The target was an HD domain-containing protein.

Target sequence: MIKQKLKDHHHYKGSELEKSEKIERKVIEMILSSKTLIDTSESSKVWELKHSSGCCQIARILAEKRNLNLEIAETAAILHDIYVIVEGKYQNHAKLGAPIAEKILQETGEFLDWEIKTISEAIAHHSEKEVYSNEPYVELLKDVDVFDCSLYKNAEGYYRLHKPEEIVKEYINRIRKVREELGLSKELVFRE

Starting minibinder sequence: GLFTFANFDPKDPEYQKLKEQAIAEWRAKGLKTDDAWYDVMLKVMKENGVKDAEKILNYAFRFN

Folding the sequences together gives this model.
Amino acid sequence: MIKQKLKDHHHYKGSELEKSEKIERKVIEMILSSKTLIDTSESSKVWELKHSSGCCQIARILAEKRNLNLEIAETAAILHDIYVIVEGKYQNHAKLGAPIAEKILQETGEFLDWEIKTISEAIAHHSEKEVYSNEPYVELLKDVDVFDCSLYKNAEGYYRLHKPEEIVKEYINRIRKVREELGLSKELVFRE
Amino acid sequence: GLFTFANFDPKDPEYQKLKEQAIAEWRAKGLKTDDAWYDVMLKVMKENGVKDAEKILNYAFRFN
């Protein structure tokens, strides 16, 4: 009997997946099989795939620059909107997503208790862009999230149409910080 | 007449009026977080008869 070989990326050669890649596979499967992302105005399968993957890649880059654990950073990014993926709802999604992420991580059996706590705390607080934490993975995830969104057309217009200027200012502060950290233009905050 | 999800445009003056009302409430309560903003805006929209309030805000906040 020939086992089906799944390719997770173009260069996959049958090596075992890293634990962050196992989480990515599970989250992608949850997105593709979701019945709630069909009916929500907040999100879609396309958006969740793009945003989760983009945040994962940005998290790896920023974690390297900040000397943080790459797999913890990637895993936090992959899971950060898990509540939206499961329930199709935005309200309180960061805090409600943290216990869902914990359960997923526990079920793999591949994460230590301190890793699970670190990831879940980052997820629980990631929507609080105006709050500054001494926990580096909390700050990383906030920065990753808003920076990924800044790369999509019309993000600035949407923020200014929907949010108080105080909140938009904090998003801009984080985007500028990330752009400076990455050596990108300081003049350009949002994609046109 | 108030807007629905089917004809929602964030530039609609009625939507922006509700947003300004919600900002005033959000500031008056000393709130500062984006999660509290969602809650206040949702409340204000529902109180003013927007039937699709949750659906509209879930759509509008996807860039959070």

All structures were modelled and all effects on binding were predicted from those models, with nothing measured.

## Candidate 1: binder Trp37 and Phe63

With phenylalanine in place of Trp37 in helix 2 and methionine in place of Phe63 in the C-terminal tail, the design ranked better than the start. Phe37 still lay against target Pro164 but gave up tryptophan's packing and hydrogen bond with target His162. The flexible Met63 kept contact with target Tyr158, lost target Trp47, and hydrogen-bonded through its backbone to target Tyr159. Binder Asn58 also met target Gln91. Neither mutation could be credited alone, and both were carried forward in the new incumbent.

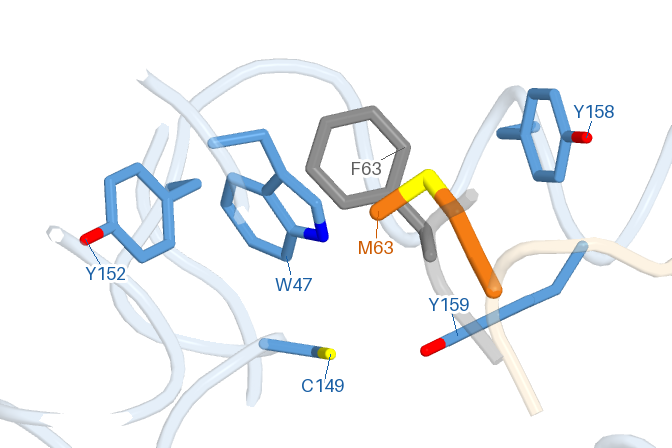
Methionine (orange) in place of binder Phe63 (gray), with target Trp47, Cys149, Tyr152, Tyr158 and Tyr159 in blue. Each close-up shows one of several predicted models, with close polar atoms joined by dashes; a bond that most other predictions lack is treated as absent in the text.

## Candidate 2: binder Pro10

Threonine in place of Pro10, in the loop before helix 1, was predicted to be severely damaging. Proline had rested on target Leu161 and His162, whereas threonine reached only His162. Binder Phe8 also lost His162, and binder Tyr59 its backbone hydrogen bond to target Tyr158, although binder Tyr38 gained a bond to target Gln91. Proline's rigid ring may have held the loop in shape.

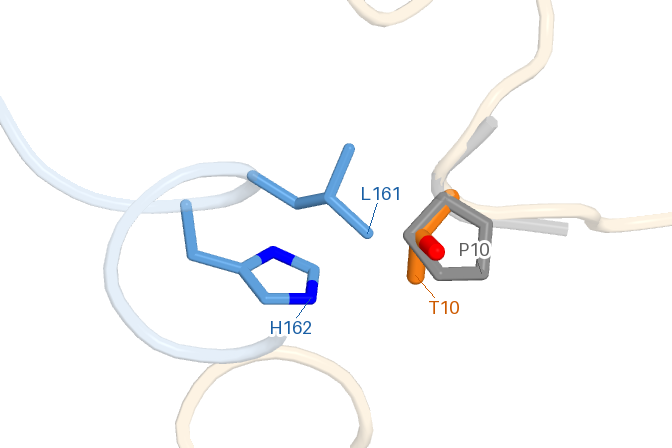
Threonine in place of binder Pro10, beside target Leu161 and His162.

## Candidate 3: binder Tyr15

Predicted binding was weaker with phenylalanine in place of Tyr15 in helix 1. The ring still sat against target His162, but without the hydroxyl it could not hydrogen-bond there, and binder Phe8 lost its contact with the same histidine. The hydroxyl probably helped organize this cluster.

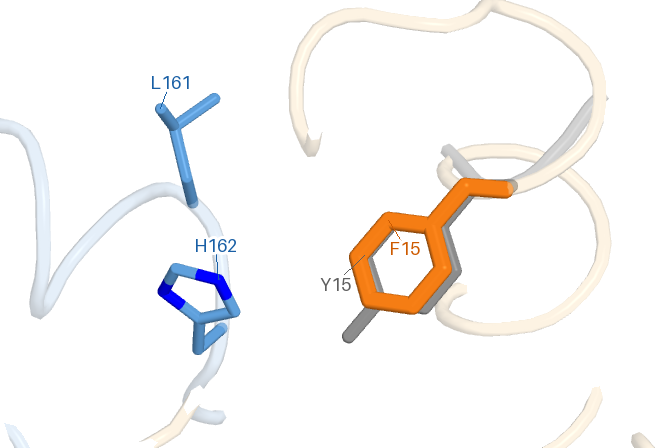
Phenylalanine in place of binder Tyr15, with target Leu161 and His162.

## Candidate 4: binder Asp34

Arginine in place of Asp34 in helix 2 ranked worse than the incumbent. The backbone hydrogen bond to target Glu130 survived, but a salt bridge with target Lys163 gave way to two neighbouring positive charges, and packing shifted from target Ile167 to Ser127. The charge reversal likely outweighed new contacts from binder Tyr38 and Met63 to target Gln91 and Trp47, respectively.

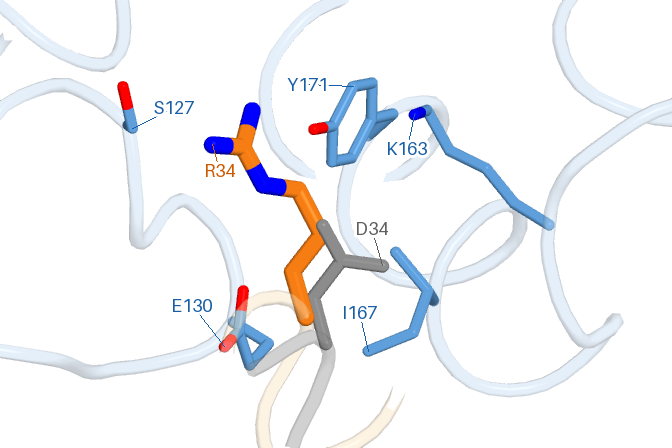
Arginine in place of binder Asp34, among target Ser127, Glu130, Lys163 and Ile167.

## Candidate 5: binder Asp34

Histidine in place of Asp34 was predicted to be tolerated, ranking about level with the incumbent, which was retained. It preserved the contacts with target Glu130 and Ile167 and replaced the salt bridge to target Lys163 with a hydrogen bond and packing. The position therefore seemed to need a compatible partner for that lysine, though not necessarily a negative charge.

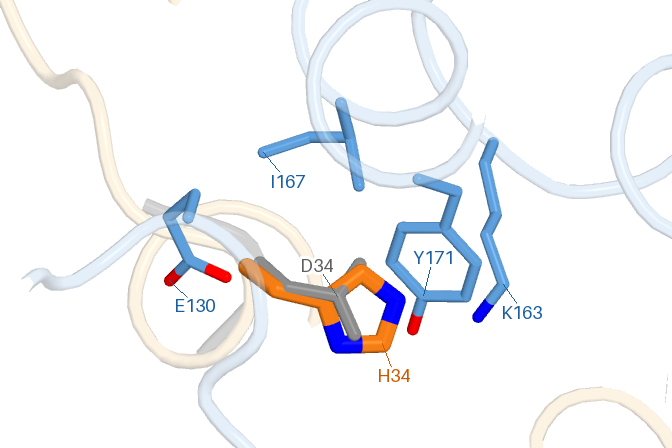
Histidine in place of binder Asp34, near target Glu130, Lys163 and Ile167.

## Candidate 6: binder Ala60

Methionine in place of Ala60 in helix 3 was expected to give a weaker binder. Alanine had touched target His162 while its backbone hydrogen-bonded to target Tyr158. Methionine packed against both, but the backbone bond moved to His162. New hydrogen bonds also joined binder Arg62 to target Tyr90 and binder Asn64 to target Lys163. These gains did not explain the result; the longer side chain may have displaced a well-seated backbone.

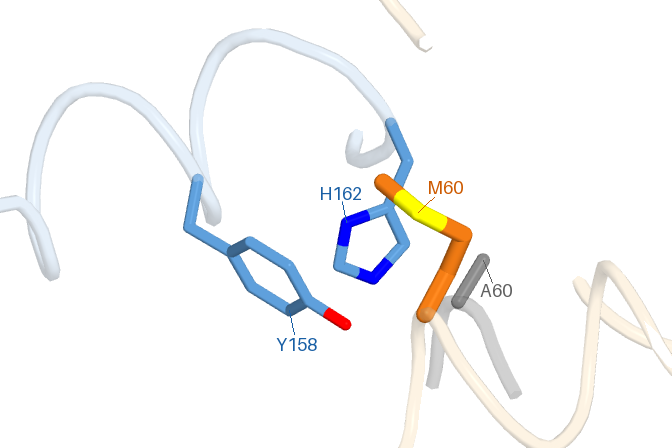
Methionine in place of binder Ala60, with target Tyr158 and His162.

## Candidate 7: binder Tyr38

The candidate with asparagine in place of Tyr38, in helix 2, ranked worse. Tyrosine had only grazed target Gln91, and asparagine made no lasting contact with the target. So small a loss hardly accounted for the outcome, though asparagine's poorer fit to a helix might have contributed.

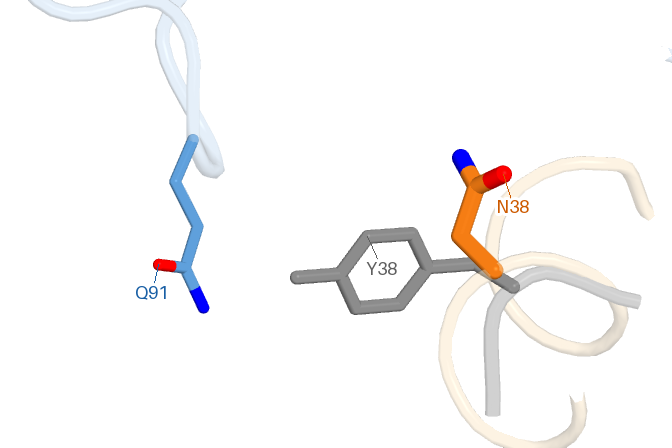
Asparagine in place of binder Tyr38, with target Gln91.

## Candidate 8: binder Lys32

With tyrosine in place of Lys32, in the loop between helices 1 and 2, predicted binding was much weaker. Lysine had brushed target Glu130 and Ile167, and tyrosine added only a faint contact with target Glu166. Elsewhere, binder Met63 came away from target Tyr158. The local contacts left the size of the decline unexplained.

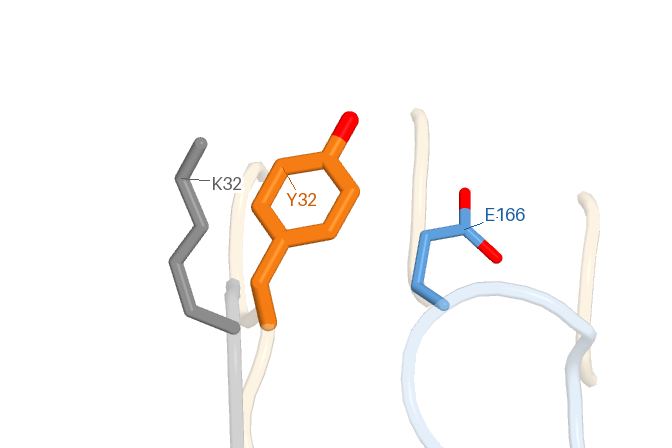
Tyrosine in place of binder Lys32, near target Glu166.

## Candidate 9: binder Arg27

Tyrosine in place of Arg27 in helix 1 was predicted to be damaging. Arginine's salt bridge with target Glu166 became a hydrogen bond and packing, while binder Trp26 lost touch with that glutamate. A neutral ring apparently suited this acidic spot less well than a positive charge.

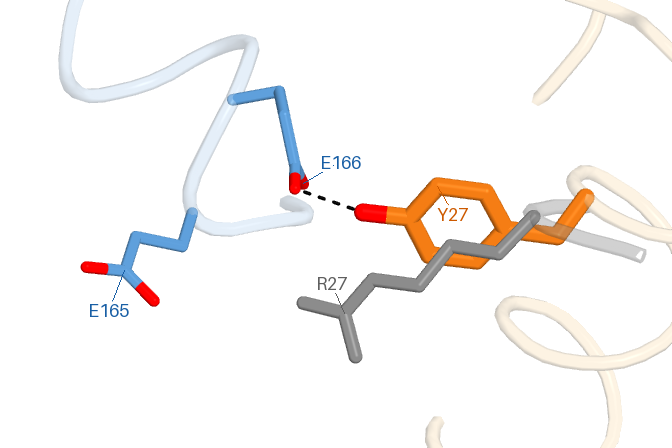
Tyrosine in place of binder Arg27, beside target Glu165 and Glu166.

## Candidate 10: binder Lys32

Tryptophan in place of Lys32 ranked far worse. Lysine had made only glancing contacts with target Glu130 and Ile167, and the variant could not be placed reliably on the target. Since both aromatic replacements fared badly, this loop may have depended on lysine's flexibility or its charge near the target's glutamates.

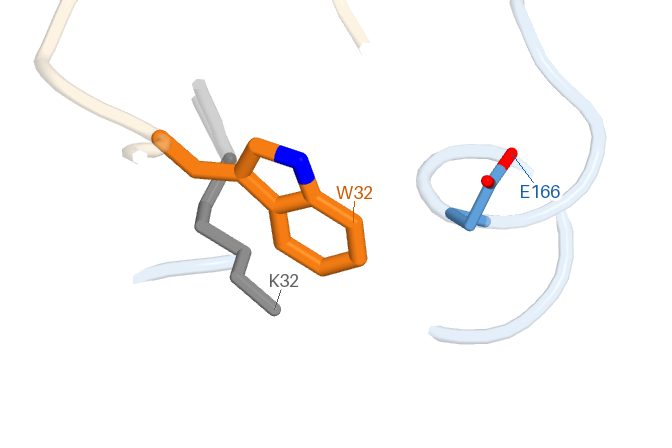
Tryptophan in place of binder Lys32, overlaid on the incumbent's pose, with target Glu166.

## Candidate 11: binder Lys19

A much weaker binder was expected from tryptophan in place of Lys19 in helix 1. Lysine had hydrogen-bonded to the backbone of target Arg160 and Leu161 while lying along Leu161 and His162. No trustworthy binding arrangement emerged for the variant. A bulky indole presumably could not mimic a slender chain whose amino group reached backbone carbonyls.

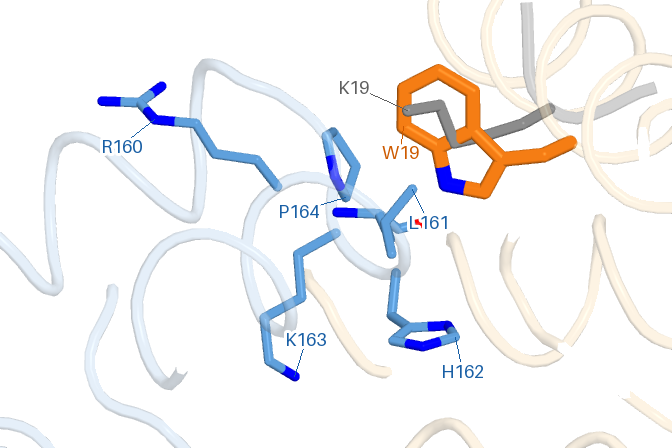
Tryptophan in place of binder Lys19, with target Arg160 through Pro164.

## Candidate 12: binder Ala60

Serine in place of Ala60 left predicted binding essentially unchanged and was not carried forward. Like alanine, it touched target His162 and hydrogen-bonded through its backbone to target Tyr158. Set beside the methionine result, this suggested that small size mattered more here than polarity.

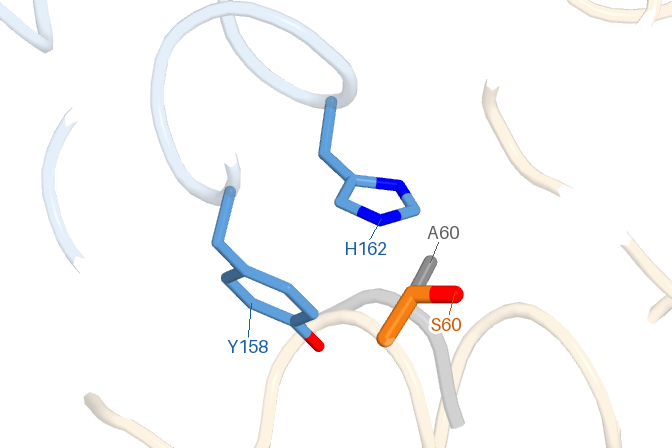
Serine in place of binder Ala60, beside target Tyr158 and His162.

## Candidate 13: binder Asn64

Aspartate in place of Asn64, the C-terminal residue, was predicted to be strongly advantageous, and this candidate became the incumbent. The backbone hydrogen bond to target Lys129 remained, and the new carboxylate formed a salt bridge with target Lys163. In binder helix 2, Asp35 and Asp39 gained hydrogen bonds to target Ser127 and Gln91, respectively, and Tyr38 settled against target Tyr90. Binder Asn58 lost target Gln91. Adding a complementary charge with little change in shape plausibly anchored the tail and helped seat the helix.

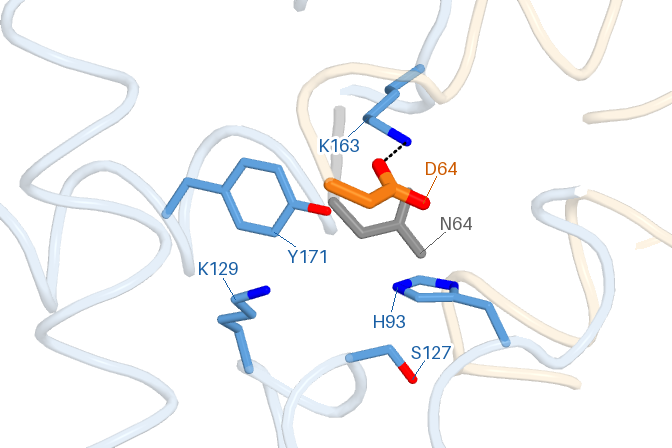
Aspartate in place of binder Asn64, among target His93, Ser127, Lys129, Lys163 and Tyr171.

## Candidate 14: binder Trp26

Valine in place of Trp26 in helix 1 ranked far worse than the new incumbent. The broad indole had covered target Pro164, Glu166 and Ile167, whereas the variant's position on the target was uncertain. Valine was probably too short to span that surface.

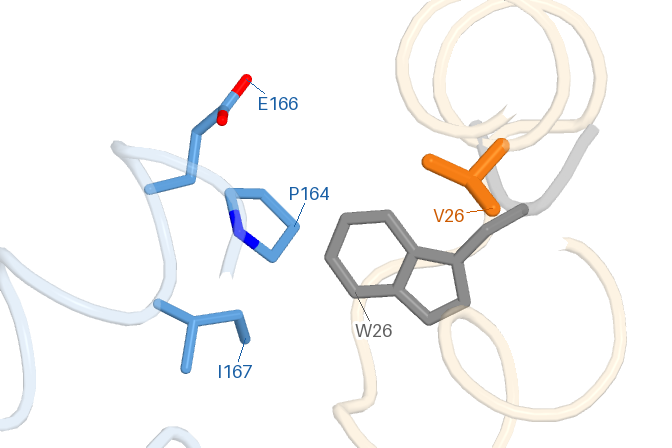
Valine in place of binder Trp26, with target Pro164, Glu166 and Ile167.

## Candidate 15: binder Phe61

Isoleucine in place of Phe61 in helix 3 was predicted to be highly damaging. Phenylalanine had leaned on target Tyr90, and the variant's model was too uncertain to read contacts from. As both side chains are hydrophobic, the flat aromatic shape may have been what mattered.

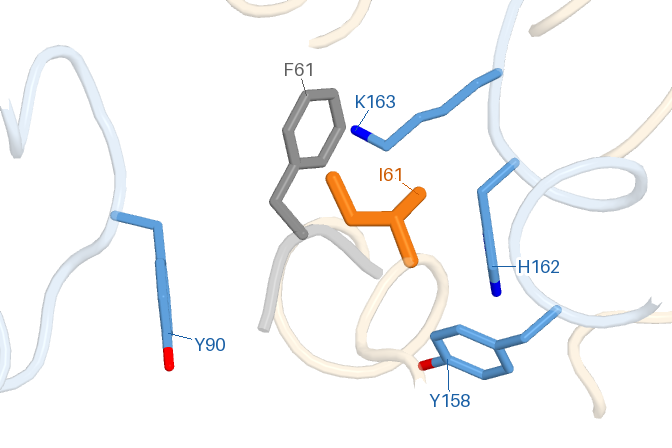
Isoleucine in place of binder Phe61, overlaid on the incumbent's pose, with target Tyr90, Tyr158, His162 and Lys163.

## What the predictions favored

Candidate 13 was the best design and ranked far better than the start, with a confidently modelled interface. It carried phenylalanine in place of Trp37, methionine in place of Phe63 and aspartate in place of Asn64.

Final sequence: GLFTFANFDPKDPEYQKLKEQAIAEWRAKGLKTDDAFYDVMLKVMKENGVKDAEKILNYAFRMD

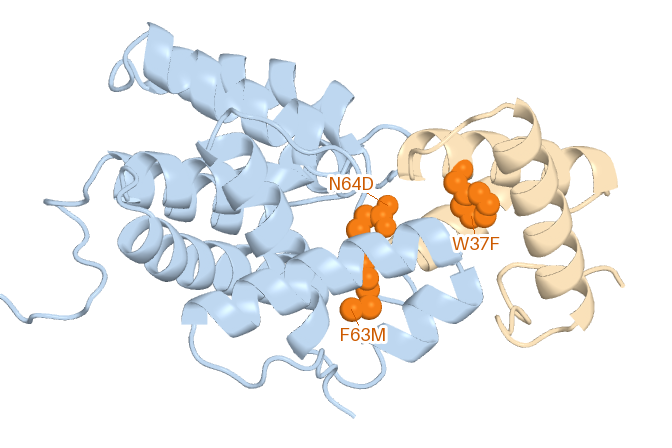
The whole final complex, with the target pale blue, the binder pale orange and the side chains that differ from the start as orange spheres.

The predictions favored matching the target's charges: aspartate at binder position 64 and aspartate or histidine at 34 facing target Lys163, and binder Arg27 facing target Glu166. Along the target stretch from Arg160 to Ile167, they preferred a binder with a rigid Pro10, the hydroxyl of Tyr15, a slender hydrogen-bond donor in Lys19 and the broad ring of Trp26.

Near the binder's C terminus, they favored a small alanine or serine at 60 and an aromatic Phe61 against target Tyr90. Binder Met63, which finally nestled among target Trp47, Cys149, Ala155, Tyr158 and Tyr159, was supported only jointly with binder Phe37.

The predictions argued against arginine at binder position 34, bulky replacements at 19, 32 or 60, and shrinking Trp26. They also favored keeping binder Lys32 and Tyr38, whose sparse contacts when tested did not make them safe to replace.